# Side-chain substitutions in a minibinder against a SUF system NifU family protein

The target is a bacterial NifU family protein from the SUF system of iron-sulfur cluster assembly. Its binding site is mostly helical, with charged side chains alongside aliphatic and aromatic ones.

Target sequence: MLDDLYRELILDHYRSPRGAAPLERTDRRAEGQNPLCGDECTVSLRLDGEKVLQVGFRGRGCSISVASGSMMAGEIEGLSLAEVRRLEASVKSMLQGKGRDPSLDLGDLEALEGVARFPVRVKCALLPWTTLLEALSRKDPAGERARVTTEQAGHGPGGAAGGGGGGI

Starting binder, 64 residues: RRSERERRERRKWLEWFMRKFAESGGEDPAVIEFALDHLQQMAEEDGDPEAREFYEELKRKRAQ

Folding the sequences together gives this model.
């Protein structure tokens, strides 16, 4: 009975994904791909200092990655970045079978514990979270705008790179 | 053993999908797509004949 409630919750998030609305402004963004199942997603964040104001999630692929990203968007909106990182660590630990932080309310994300028993599905469920961490680690480099205008040529770390994690 | 737990959990998912499919009269596209995503491994790799039969039925419904 409880497991069926979790399956219903996953279906709800797949059918009616959260985080689909356009962001007023994007402060962080990353794209992720799982080569095992071909899943793709984009995570976008609007921040106010250390606080997540809006979350954009767009997933293409399996239902588990879409549901996980929807749950993520619903749970991290309004949190500080420190809280987001604690939540991610607990979700990752749960999906890897190592337990979860009992002090954190995972909300809808508890439903993903049942999916963790399928190793292939664990990677699907983690993809939005891996992409979230990548978005948080990127900076909006002040000088990088010129670099991306007409070409995607890589640049070396030469004299121009600002480097370093985002303002976390 | 993890293999045994995984097999039992896959069976529970199969049974749940079959109930959801029946409840919608086979007409809910979200249930069909969700089930196809989740059951492919059971149908193709585990050799579960009930999962294979249901998976093929789901593919036929999607093609309609």
């Amino acid at each position: 009975m409880l497991d069926d409630l979790y399956r219903e919750l996953i279906l709800d998030h797949y059918r009616s994904p959260r985080g689909a609305a356009p962001l007023e402004r994007t402060d962080r963004r990353a794209e992720g791909q799982n080569p095992l199942c071909g899943d793709e997603c984009t995570v976008s964040l609007r921040l106010d200092g250390e606080k997540v104001l809006q979350v954009g999630f767009r997933g293409r692929g399996c239902s588990i990655s879409v549901a996980s990203g929807s749950m993520m968007a619903g749970e991290i909106e309004g949190l500080s970045l420190a809280e987001v990182r604690r939540l991610e660590a607990s979700v990752k630990s749960m999906l890897q079978g190592k337990g979860r932080d009992p002090s954190l309310d995972l909300g809808d994300l508890e439903a993903l514990e049942g999916v963790a028993r399928f190793p292939v599905r664990v990677k699907c469920a983690l993809l939005p979270w891996t992409t979230l961490l990548e978005a948080l680690s990127r900076k909006d480099p002040a000088g990088e705008r010129a670099r991306v205008t007409t070409e995607q040529a890589g640049h070396g770390p030469g004299g121009a790179a600002g480097g370093g994690g985002g303002g976390i | 053993r993890r293999s045994e737990r995984e097999r039992r959990e896959r069976r529970k998912w199969l049974e749940w999908f079959m109930r959801k499919f029946a409840e919608s009269g086979g007409e809910d596209p979200a249930v069909i797509e969700f089930a196809l995503d989740h059951l492919q491994q059971m149908a193709e790799e585990d050799g579960d004949p009930e999962a294979r039969e249901f998976y093929e039925e789901l593919k036929r419904k999607r093609a309609q």

The binder's helix 1 lies against target D4, R7, E8, R117 and F118, while helix 2 reaches target L11, Y14, C62, S63 and R121. All complexes here are models, and the binding outcomes are predictions drawn from them, not measurements. Each variant is built on the current lead, the best design so far, and substitutions are always in the binder.

## E33→Q/Q41→E

In helix 2, E33 rests on target Y14 and Q41 only grazes target V120. With E33→Q/Q41→E, predicted affinity rises, and the variant becomes the current lead. Q33 stays on Y14, while E41 lies against target F118 and V120 and hydrogen-bonds to the V120 backbone. That closer engagement may explain the gain, though neither substitution is tested alone.

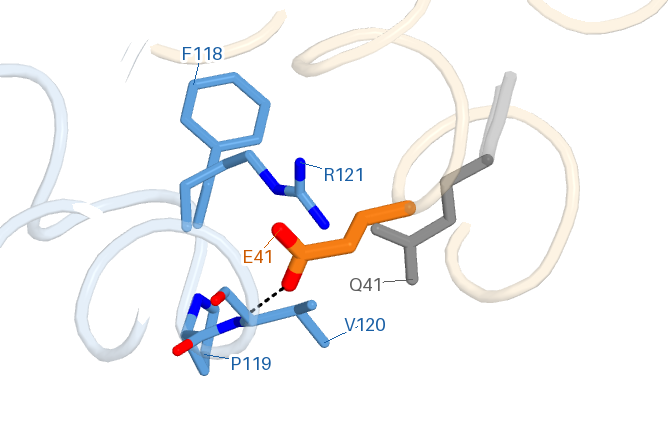
Q41→E, with the old side chain in gray, the new one in orange, and target F118, P119, V120 and R121 in blue. In every panel, a dashed line is a polar contact in that particular model; a bond that most other predictions lack is treated as absent in the text.

## E6→F/R10→P

In helix 1, E6 has no stable target contact, whereas R10 touches target R117 and F118 and hydrogen-bonds to the R117 backbone. Relative to the current lead, E6→F/R10→P makes a far poorer predicted binder. Neither new residue holds a contact. Proline, which lacks a backbone NH, probably also disturbs the helix.

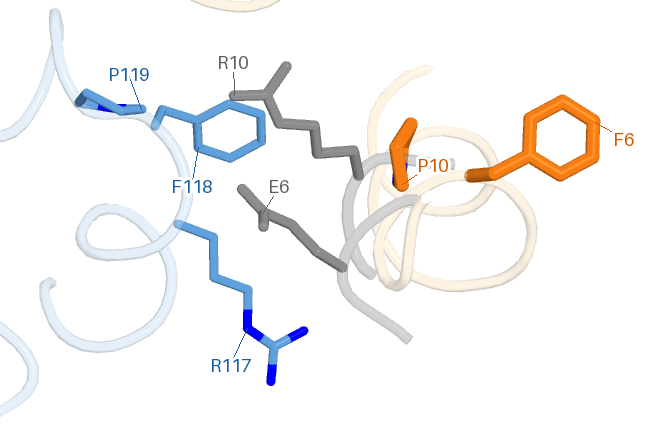
R10→P and E6→F, with target R117, F118 and P119.

## W13→D/Q40→E

W13 in helix 1 sits against target R7, G114 and F118; Q40 in helix 2 has no regular partner. The W13→D/Q40→E variant's modeled grip is far looser than before. D13 forms a salt bridge with R7, and E40 brushes target R121. An ion pair seems a poor exchange for tryptophan's broad ring.

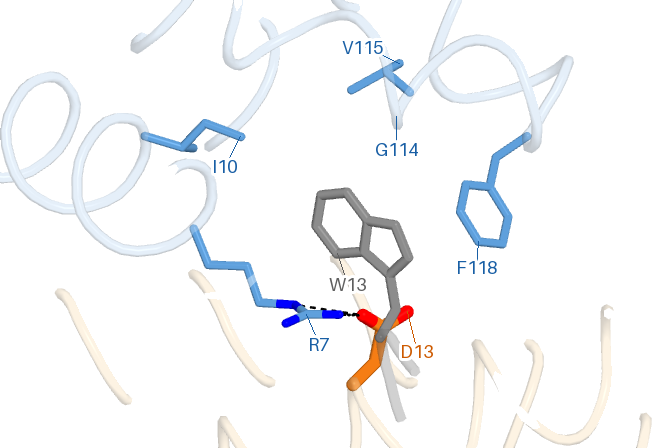
W13→D, with target R7, I10, G114, V115 and F118.

## R10→S/F34→S

R10 engages target R117 and F118, and F34 in helix 2 covers target I10, L11, S63 and I64. The R10→S/F34→S variant shows greatly reduced predicted binding. It cannot be placed reliably on the target, so its contacts are unknown. Serine is presumably too small to replace either side chain.

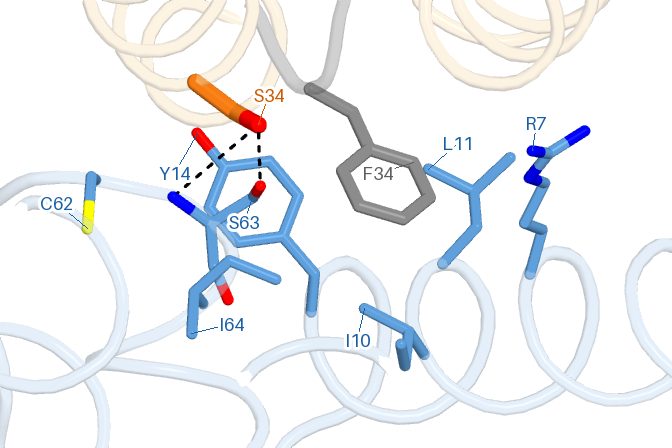
F34→S, with target residues including I10, L11, S63 and I64.

## M18→K/R52→L

Neither M18 in helix 1 nor R52 in helix 3 touches the target consistently. With M18→K/R52→L, computed affinity rises, and both substitutions are carried forward. The new residues also lack stable target contacts, so the interface does not explain the improvement.

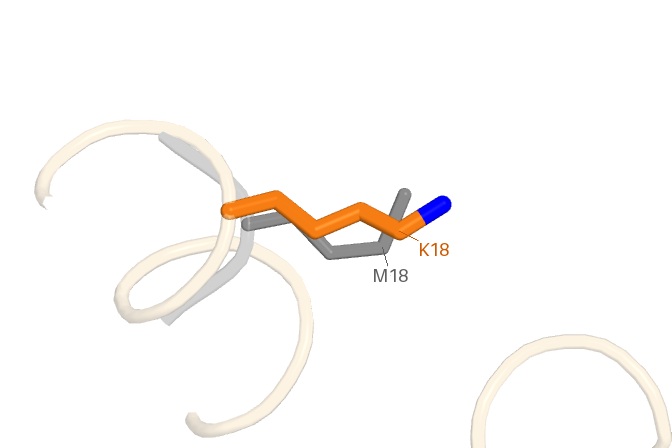
M18→K, with no target residue near enough to draw.

## K18→M/V31→I

K18 has no lasting target contact, and V31 in helix 2 meets target L11. K18→M/V31→I makes a poorer predicted binder than the current lead. I31 still meets L11, but binder K20 loses its contact there. Crowding by the extra methyl group, the return to methionine, or both could be responsible.

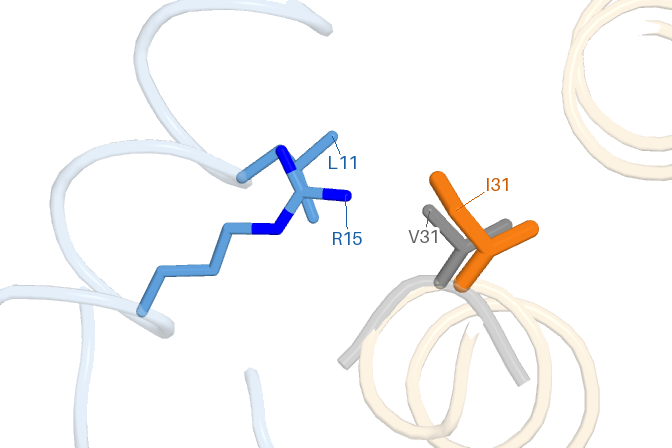
V31→I, with target L11 and R15.

## E9→Y/D37→Y

E9 in helix 1 touches target R117 and lies near the like-charged target D3. D37 in helix 2 touches target C62 and hydrogen-bonds to target S63 and, through its own backbone, to target R121. The E9→Y/D37→Y variant's predicted grip is much looser. Y9 contacts D3 and R117, and Y37 contacts C62 and R121, but the hydrogen bonds at position 37 vanish. Their loss probably outweighs any relief of charge repulsion.

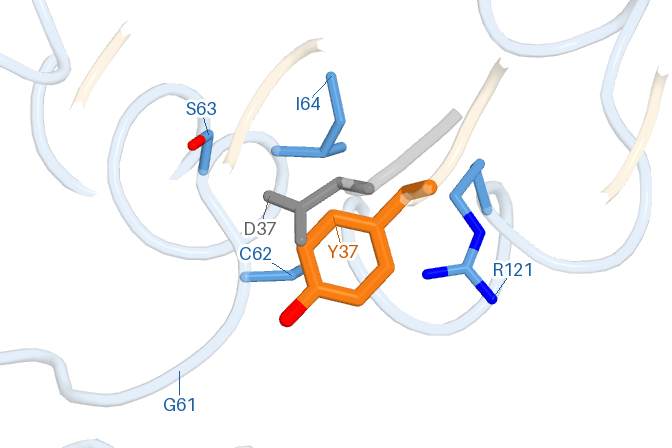
D37→Y, with target G61, C62, S63, I64 and R121.

## K12→R/H38→Y

K12 in helix 1 skims target R7, while H38 in helix 2 fits against target I64, F118 and R121. The K12→R/H38→Y variant shows sharply reduced binding in the model. R12 remains marginal, and Y38 keeps I64 and F118 but loses R121. The larger ring may fit poorly, although the contact changes are modest for so large a drop.

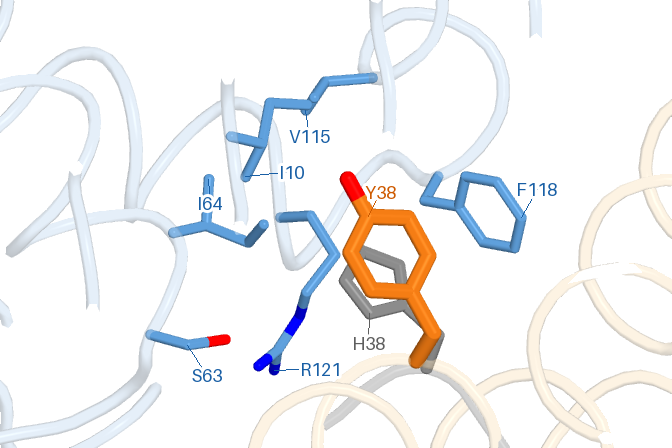
H38→Y, with target residues including I64, F118 and R121.

## W13→F/M42→L

W13 contacts target R7, G114 and F118, and M42 in helix 2 also leans on F118. With W13→F/M42→L, predicted affinity falls steeply. No dependable bound arrangement emerges. Shortening two side chains around the same target ring may leave it poorly covered.

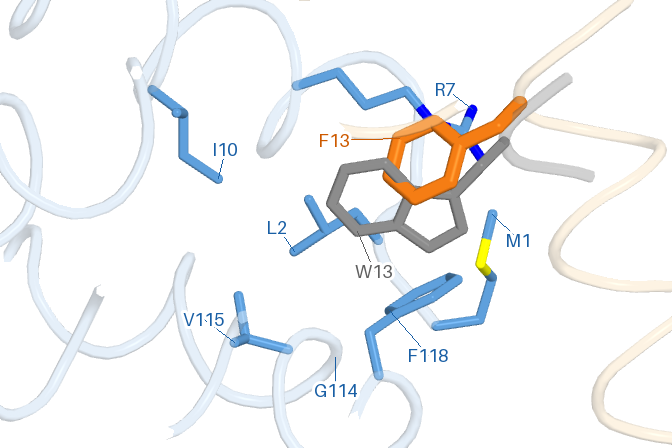
W13→F, with target residues including R7, G114, V115 and F118.

## H38→R/E41→F

H38 touches target I64, F118 and R121, and E41 touches target F118 and V120. Relative to the current lead, H38→R/E41→F is expected to bind far more poorly. Its placement on the target is uncertain. Arginine at position 38 could repel R121, but this pair cannot separate the two effects.

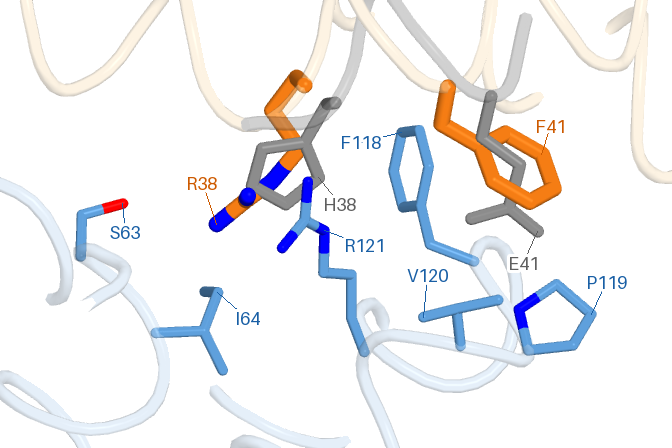
H38→R and E41→F, with target residues including I64, F118, V120 and R121.

## W16→Y/E41→F

W16 in helix 1 lies across target D4, R7 and E8, while E41 meets target F118 and V120. The W16→Y/E41→F variant's predicted grip is tighter, and it becomes the current lead.

Y16 keeps the same neighbors and adds a hydrogen bond to E8. F41 settles against target F118 and P119, and binder E6 gains a salt bridge to target R117. Tyrosine plausibly suits the charged patch and phenylalanine the nonpolar one, though their contributions are not separated. Since F41 is tolerated here, the previous variant's loss more likely came from H38→R or from that combination.

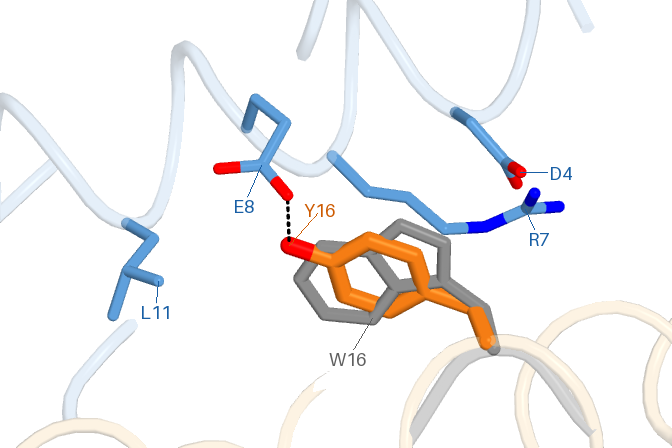
W16→Y, with target D4, R7, E8 and L11.

## Y16→N/D28→S

Y16 covers target D4, R7 and E8, and D28 in the binder's loop forms a salt bridge with target R15. The Y16→N/D28→S variant shows much weaker computed binding. Its model is too uncertain to assign contacts. Removing an aromatic surface and an ion pair together probably costs too much.

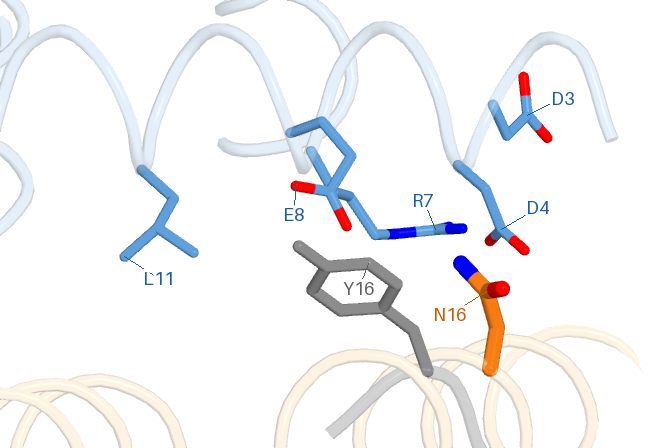
Y16→N laid onto the earlier design's pose, with target D3, D4, R7, E8 and L11.

## W13→F/E57→F

W13 now contacts target V115 as well as R7, G114 and F118; E57 in helix 3 has no stable target partner. With W13→F/E57→F, modeled affinity drops a long way. F13 keeps its other neighbors but misses V115, and F57 gains no lasting contact. The smaller ring may underfill the site, though an effect of F57 on the fold remains possible.

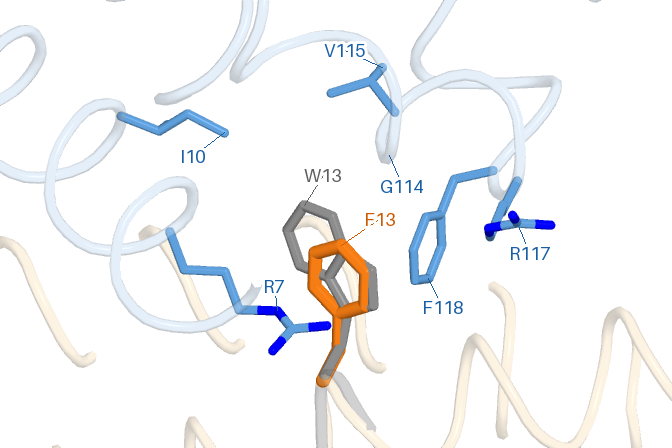
W13→F, with target R7, I10, G114, V115, R117 and F118.

## R10→Y/Y16→V

R10 hydrogen-bonds to the backbone of target R117, and Y16 to target E8. R10→Y/Y16→V makes a far poorer predicted binder than the current lead. No trustworthy complex results. Valine lacks tyrosine's reach and hydroxyl group and is less suited to helices, while Y10 may not reproduce arginine's hydrogen bond.

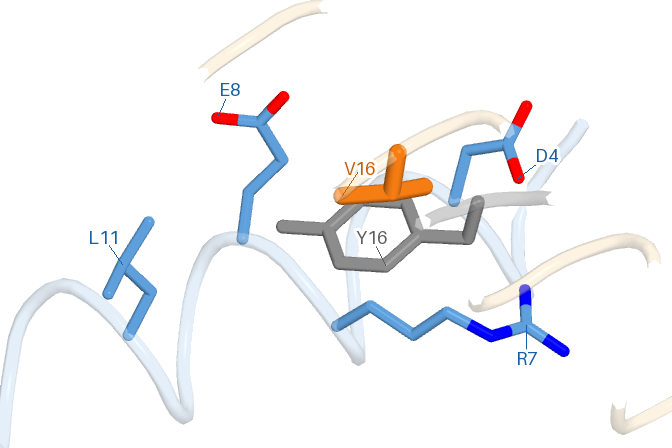
Y16→V, with target D4, R7, E8 and L11.

## W13→F/K20→E

W13 occupies the site formed by target R7, G114, V115 and F118. K20 in helix 1 touches target L11 and pairs with target E8. The W13→F/K20→E variant's computed grip is far looser. F13 now meets target D3, Y6, R117 and F118, E20 disengages, and binder Y16 loses its hydrogen bond to E8. Repulsion from E8, combined with the smaller ring, may shift the interface.

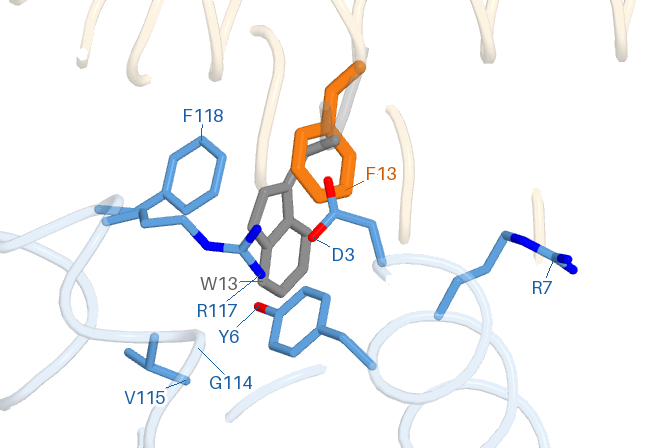
W13→F, with target residues including D3, Y6, R117 and F118.

## K20→E/F34→R

K20 forms its salt bridge with target E8, and F34 rests on target I10, L11 and S63. The K20→E/F34→R variant shows greatly reduced predicted binding. Its position on the target is unresolved. The likely costs are an acid facing another acid and a charge entering a largely hydrophobic patch.

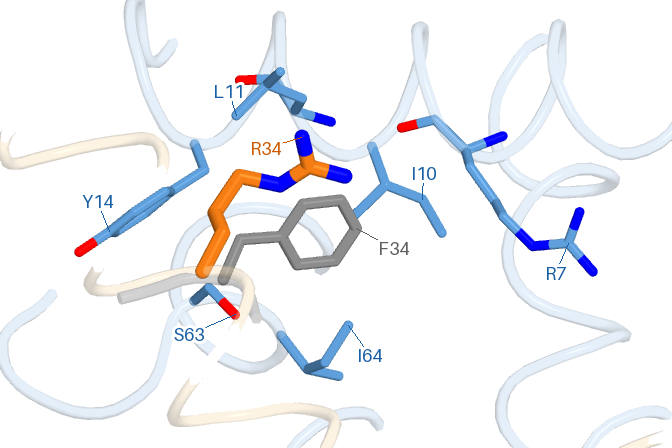
F34→R laid onto the earlier design's pose, with target residues including I10, L11 and S63.

## W13→M/F34→Q

W13 and F34 supply rings to the patches around target F118 and L11, respectively. With W13→M/F34→Q, expected affinity falls sharply. No reliable contacts can be read from the model. Flexible methionine and polar glutamine probably cannot replace those broad, rigid surfaces.

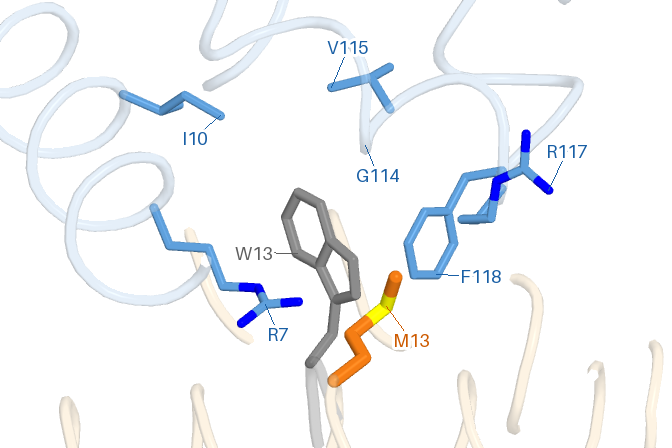
W13→M laid onto the earlier design's pose, with target residues including R7, V115 and F118.

## W13→Y/A30→W

W13 touches target R7, G114, V115 and F118, while A30 in helix 2 touches target Y14 and R15. Relative to the current lead, W13→Y/A30→W makes a poorer predicted binder. Y13 hydrogen-bonds to the G114 backbone but loses V115, and W30 keeps alanine's partners. The new bond may partly offset the smaller ring, since the loss is milder than in the other variants at position 13, although their accompanying substitutions differ.

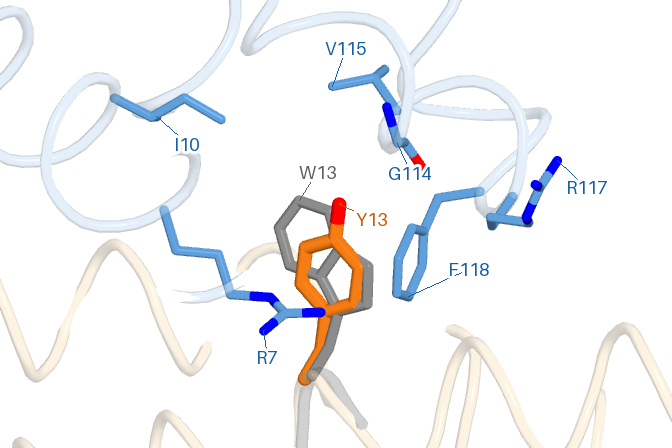
W13→Y, with target residues including R7, G114, V115 and F118.

## W13→D/D37→I

W13 lies against target F118 and its neighbors, and D37 hydrogen-bonds to target S63 and R121. The W13→D/D37→I variant's predicted grip is much looser than before. The model settles on no convincing complex. Aspartate presumably leaves the tryptophan site underfilled, and isoleucine's side chain cannot accept hydrogen bonds.

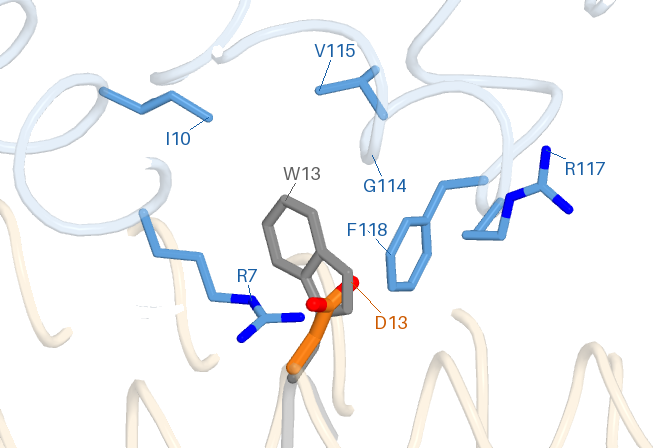
W13→D laid onto the earlier design's pose, with target residues including R7, G114 and F118.

## The final design and what the target favors

The best design is the lead established by W16→Y/E41→F. It differs from the start by W16→Y/M18→K/E33→Q/Q41→F/R52→L and is predicted to bind far better.

Final sequence: RRSERERRERRKWLEYFKRKFAESGGEDPAVIQFALDHLQFMAEEDGDPEALEFYEELKRKRAQ

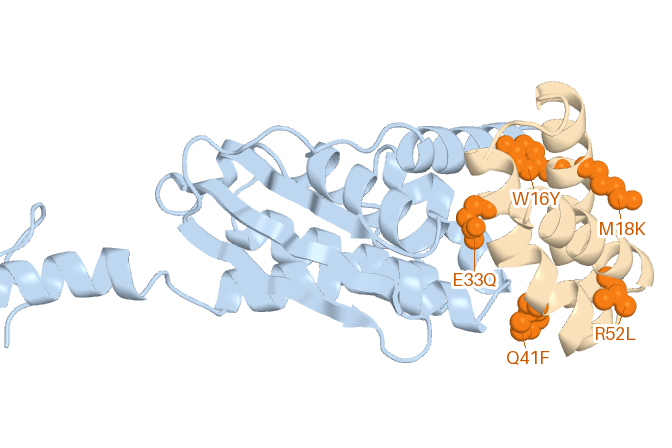
The whole final complex, with the target in pale blue, the binder in pale orange, and side chains that differ from the start as orange spheres.

Because substitutions come in pairs, preferences at single positions are inferences. The predictions favor an aromatic core on the binder: tryptophan at 13 against target R7, G114, V115 and F118, and phenylalanine at 34 against target I10 and L11. Binder R10, H38, F41 and M42 also gather around target F118.

Around that core, the predictions favor matched polar groups. Binder Y16 offers a ring and a hydrogen bond to target E8, and binder K20 offers it an opposite charge. Binder R10 bonds to the backbone of target R117, binder D28 pairs with target R15, and the short carboxylate of binder D37 suits target S63.

The models disfavor variants that shrink position 13, put small or polar residues at 34, remove the ring at 16, reverse the charge at 20, place hydrophobic bulk at 37, enlarge H38, or replace R10 with proline, serine or tyrosine.